# Nanobody replacements against a PLD phosphodiesterase domain

The nanobody covered a helix face and the neighboring strands and loops of a PLD phosphodiesterase domain-containing protein from Chitinophagia, a surface mixing hydrophobic, polar and charged side chains. All structures and binding outcomes here were computed, and none was measured.

Target sequence: MAEPNQKKSHKYSPCNKVKLVRGGREYFDMLLLLINNAKESIHLQSYIYSDDETGCLIADALQAAVKRNVQVYLLADGYASQALSKEFIDGLNDAGINFKFFEPFYKSKYFYFGRRMHHKVFVADASYVLVGGINITNRYNDMPGQPAWLDFALYAEGEIAKQLCILCWKTWNDFATNMSITP

Starting nanobody: QVQLVESGGGSAQPGGSLRLSCAVSGSIPLYLSMGWFRQAPGKQRELVARIYYARGTINYADSVKGRFTISRDNGWNTVYLQSNSLKPEDSAVYYCNVKSPKSFFGPRYEYWGQGTQVTVSS

Numbering runs sequentially along each chain, without an antibody scheme. Initially, the binder's CDR1 lay near target Asn37, CDR2 along the helix from Arg25 to Asn37, and CDR3 against Met30 and the region around Tyr155. Every replacement was made in the binder, and each mutant was compared with the parent sequence, meaning the best design up to that point.

## Y31L+F104L

Computationally, the Y31L+F104L mutant bound more favorably than the starting design. In CDR1, Leu31 kept tyrosine's backbone hydrogen bond to target Asn37. In CDR3, Leu104 retained phenylalanine's contact with target Met30, also reached Tyr155, and added a backbone hydrogen bond to Glu157. Binder Ile28 and Pro29 gained backbone bonds to target Lys39, and binder Leu32 met target Leu33. Both loops may have seated more closely, though neither replacement could be credited alone. This became the parent sequence.

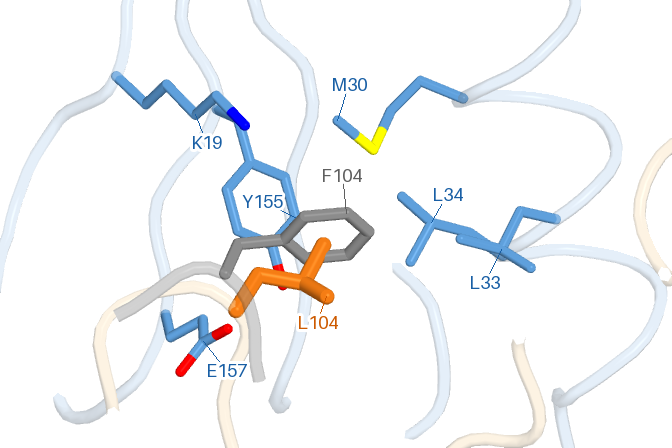
F104L near target Met30, Tyr155 and Glu157, with the old side chain gray, the new one orange and target residues blue. In every panel, a dashed line is a polar contact in that particular model; a bond that most other predictions lack is treated as absent in the text.

## S103Q+F105I

With S103Q+F105I introduced in CDR3, the predicted verdict was impairment. Ser103 had hydrogen-bonded to target Glu157, whereas glutamine rested against it and bonded to Lys17. Phe105 had spread across target Lys17, Val18, Lys19, Tyr155, Ala156 and Glu157. Isoleucine lost Ala156, despite gaining backbone bonds to Lys17 and Glu157. Either the smaller hydrophobic face or the lost serine bond could have been responsible.

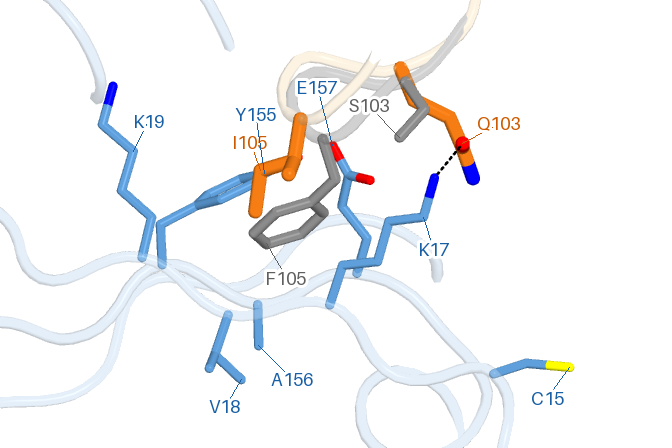
S103Q+F105I beside target Lys17, Val18, Lys19, Tyr155 and Glu157.

## Y53T+R55L

Relative to the parent sequence, Y53T+R55L in CDR2 kept predicted affinity near baseline. Thr53 held target Leu33 and a backbone bond to Asn36, but lacked tyrosine's further contacts with Asn36 and Asn37. Leu55 touched only target Leu32, giving up arginine's salt bridge to Asp29 while escaping the like charge of Arg25. Gains and losses may have canceled, and the pair was not kept.

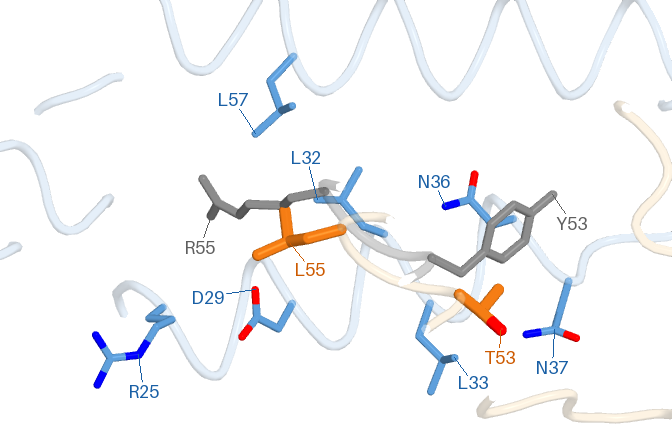
Y53T+R55L along the target helix bearing Arg25, Asp29, Leu33 and Asn36.

## L32I+E110D

The L32I+E110D mutant compared favorably with the parent sequence in modelled binding. Binder Leu32 in CDR1 had rested on target Leu33, which isoleucine only grazed. Neither glutamate nor aspartate at CDR3 position 110 made lasting contact with the target. The contacts did not explain the gain, but both replacements were carried forward.

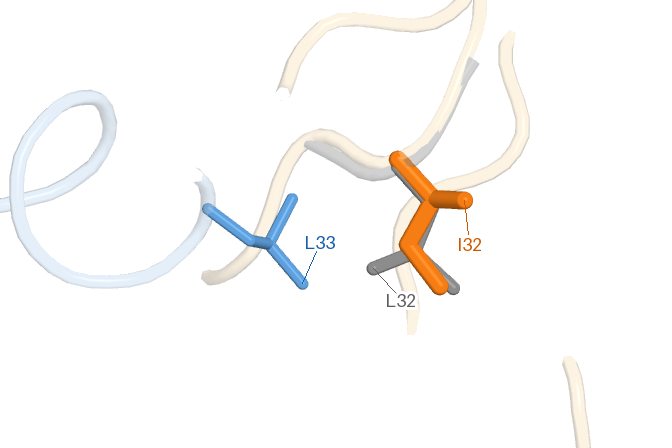
L32I beside target Leu33.

## L104V

For L104V, the computed verdict was severe impairment. Leucine had lain against target Met30 and Tyr155, with a backbone bond to Glu157, while the valine mutant could not be placed reliably. Valine is shorter and branches next to the backbone, so it plausibly failed to reach this hydrophobic patch or disturbed the loop.

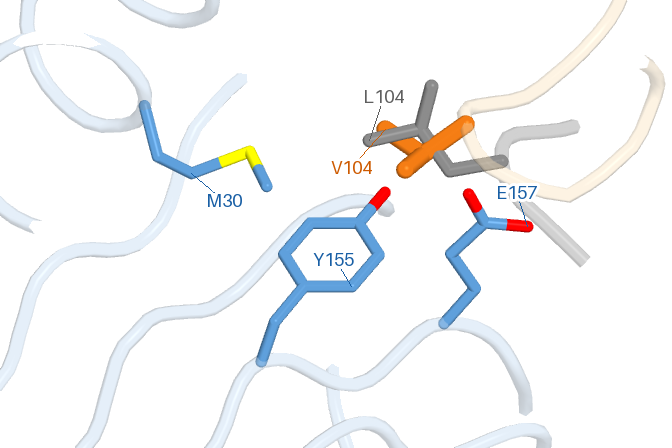
L104V with target Met30, Tyr155 and Glu157.

## L31S+L104W

L31S+L104W sharply lowered predicted affinity. The parent's Leu31 had bonded through its backbone to target Asn37, and Leu104 had occupied the Met30 and Tyr155 patch. The mutant gave no trustworthy binding geometry for comparison. Tryptophan may have been too bulky even for a site that accepted phenylalanine, or serine may have left CDR1 less well supported.

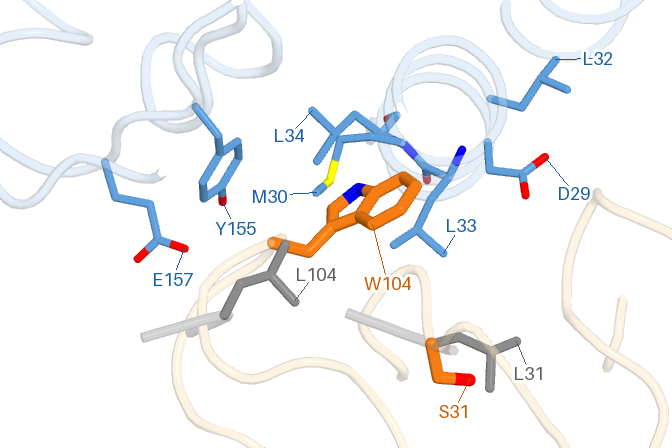
L31S+L104W laid onto the earlier design's pose, near target Met30, Leu33, Tyr155 and Glu157.

## I32Q

Computationally, the I32Q mutant bound much like the parent sequence. Glutamine leaned on target Leu33, which isoleucine had only brushed, while binder Arg55 lost some packing with target Asp29. Tolerance of a polar amide suggested that position 32 did not need to be hydrophobic. Ile32 stayed.

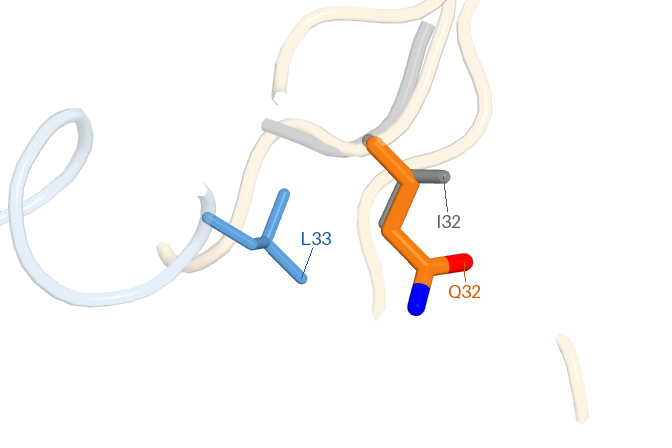
I32Q next to target Leu33.

## Y53V

With Y53V introduced, the predicted verdict was improvement. Valine kept the packing against target Leu33 and Asn36 and the backbone bond to Asn36. It shed tyrosine's Asn37 contact and additional bond to the Asn36 backbone, and binder Ala54 and Arg55 lost packing with target Asp29. The contact changes alone did not account for the gain, although a compact hydrophobic group may have fitted the helix more comfortably. Val53 joined the parent sequence.

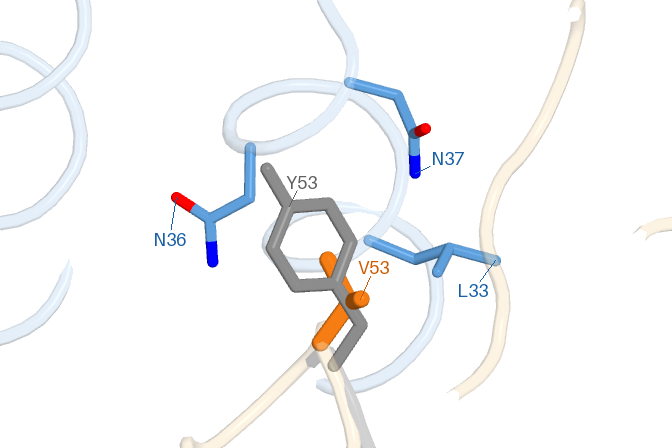
Y53V against target Leu33, Asn36 and Asn37.

## I28L+L104M

I28L+L104M left expected affinity about level with the parent sequence. In CDR1, Leu28 lost isoleucine's backbone bond to target Lys39. Met104 covered target Met30, Leu33 and Tyr155, as leucine did in this parent, and kept the backbone bond to Glu157 but not the one to Lys19. Flexible methionine apparently supplied similar hydrophobic reach. Neither replacement was adopted.

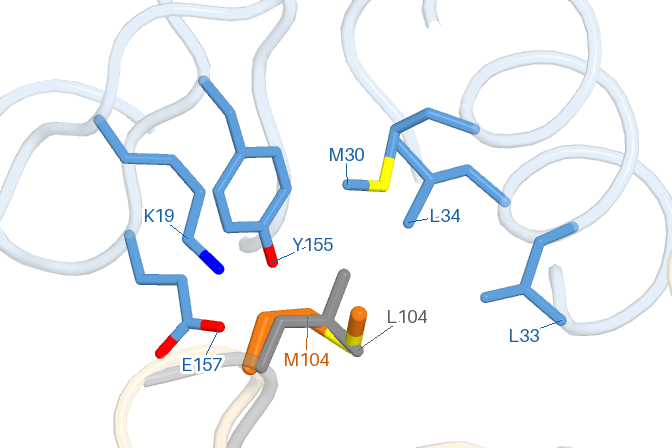
L104M among target Lys19, Met30, Leu33, Tyr155 and Glu157.

## F105Q

The F105Q mutant was computed to bind less favorably than the parent sequence. Phenylalanine's broad footprint shrank to contact with target Lys17 and a hydrogen bond to the Val18 backbone. Binder Ser103 and Leu104 also lost their bonds to target Glu157 and Lys19, respectively, and Ile32 left Leu33. A polar amide apparently could not replace a ring lying across Tyr155 and the nonpolar stems of the lysines.

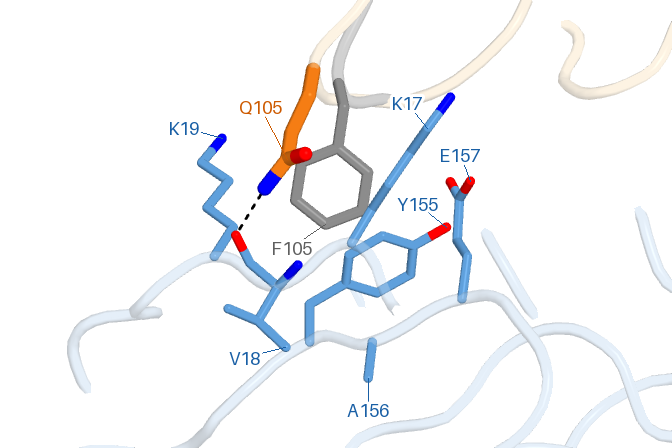
F105Q at the target patch around Lys17, Val18, Lys19 and Tyr155.

## V53L+A54L

The modelled verdict on V53L+A54L was a large impairment. Leu53 touched only target Asn36, and Leu54 moved from Leu33 to Asp29 and Leu32. Both positions lost their backbone bonds to Asn36, and binder Arg55 came off target Leu32. The added bulk probably displaced CDR2. Since tyrosine had preserved the backbone bond at 53, position 54 was the likelier culprit, though it was not tested alone.

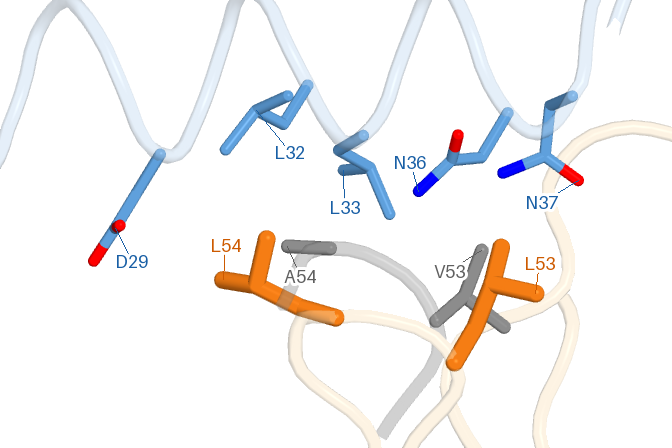
V53L+A54L facing target Asp29, Leu32, Leu33 and Asn36.

## V53S+S103N

V53S+S103N greatly reduced predicted affinity. Ser53 kept the backbone bond to target Asn36 but lost valine's packing on Leu33 and Asn36. Asn103 scarcely reached target Glu157, to which serine had hydrogen-bonded. Both CDR2 and CDR3 thus gave up an interaction, and their shares of the loss could not be separated.

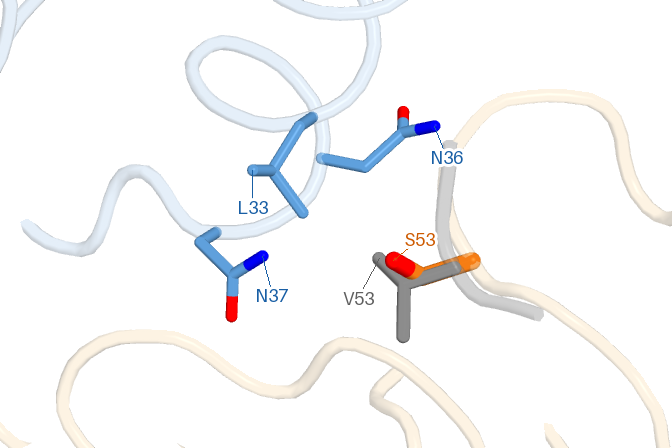
V53S near target Leu33, Asn36 and Asn37.

## L30I+T57D

In the calculations, the L30I+T57D mutant bound comparably to the parent sequence. In CDR1, Ile30 kept leucine's contact with target Tyr128 and traded Asn37 for Leu33. In CDR2, Asp57 formed a salt bridge with target Arg25, where threonine had made no stable contact. Exposed salt bridges often barely repay the cost of shedding water, which may explain the result. The parent sequence stood.

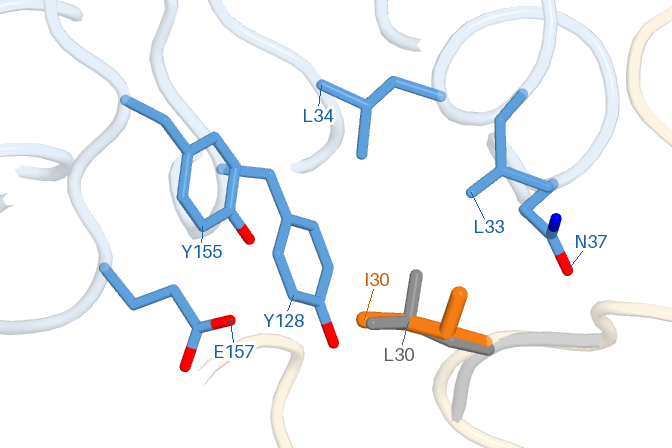
L30I with target Leu33, Asn37 and Tyr128.

## A54R+F105L

With A54R+F105L introduced, the computed verdict was heavy impairment. Ala54 had sat against target Leu33 with a backbone bond to Asn36, and Phe105 had covered the patch around Tyr155. The mutant's placement was too uncertain to assign contacts. Arginine may have crowded the helix, leucine may have covered too little of the patch, or both.

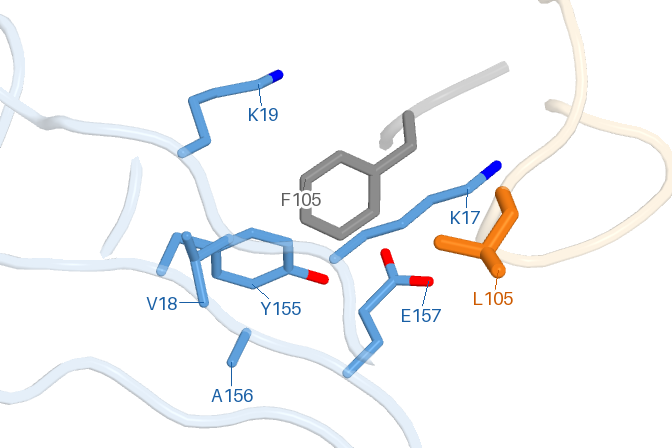
F105L laid onto the earlier design's pose, beside target Lys17, Lys19, Tyr155 and Glu157.

## L31F+V53Y

Against the parent sequence, L31F+V53Y lowered predicted affinity. Phe31 kept the backbone bond to target Asn37. Tyr53 kept its own to Asn36 but touched Asn36 and Asn37 without valine's Leu33 contact, and binder Leu104 lost target Met30. The result agreed with the earlier preference for valine at 53, although Phe31 could also have contributed.

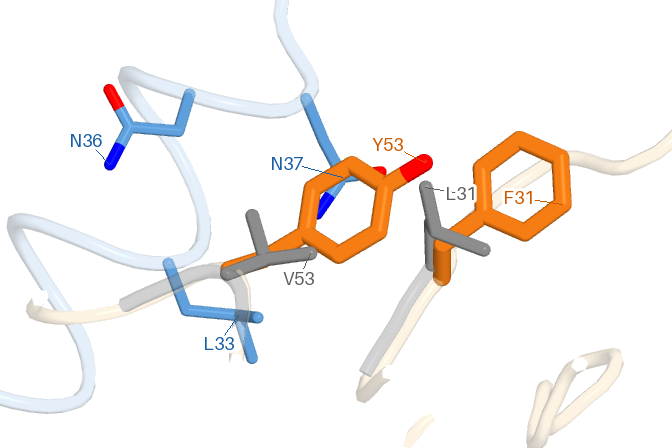
L31F+V53Y near target Leu33, Asn36 and Asn37.

## The resulting design and the target's preferences

The best design carried Y31L+L32I+Y53V+F104L+E110D. It was predicted to bind far better than the starting nanobody, through a confidently modelled interface.

Final sequence: QVQLVESGGGSAQPGGSLRLSCAVSGSIPLLISMGWFRQAPGKQRELVARIYVARGTINYADSVKGRFTISRDNGWNTVYLQSNSLKPEDSAVYYCNVKSPKSLFGPRYDYWGQGTQVTVSS

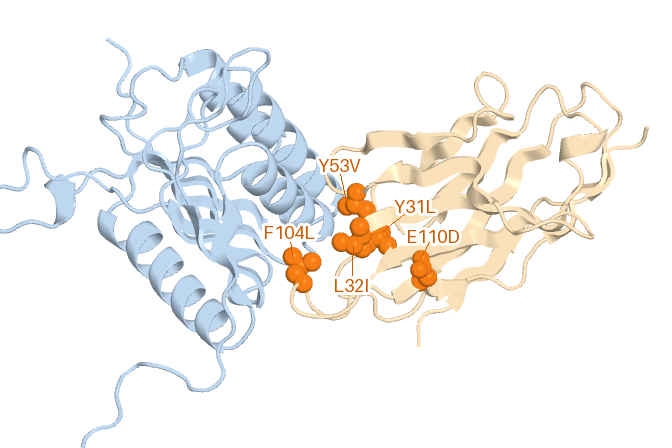
The whole final complex, with the target pale blue, the binder pale orange and side chains differing from the start as orange spheres.

In CDR3, the predictions favored a medium-sized hydrophobic side chain at 104, leucine or possibly methionine, against target Met30, Leu33 and Tyr155. They also favored phenylalanine at 105, spanning target Lys17 to Lys19 and Tyr155 to Glu157. Every mutant that changed Phe105, or the Ser103 that bonded to Glu157, fared worse, though serine was never replaced alone.

In CDR2, the models preferred compact Val53 and small Ala54, touching target Leu33 with their backbones bonded to Asn36. CDR1 contributed a backbone bond from Leu31 to target Asn37 and packing from Leu30 on Tyr128. Position 32 was permissive, and mutants adding or removing salt bridges at the helix's Arg25 and Asp29 showed no net change.

The clearest replacements to avoid, as predicted, were valine at 104 and glutamine at 105. Bulky residues at 54, serine at 31 or 53, and tryptophan at 104 were also suspect, on evidence from paired replacements only.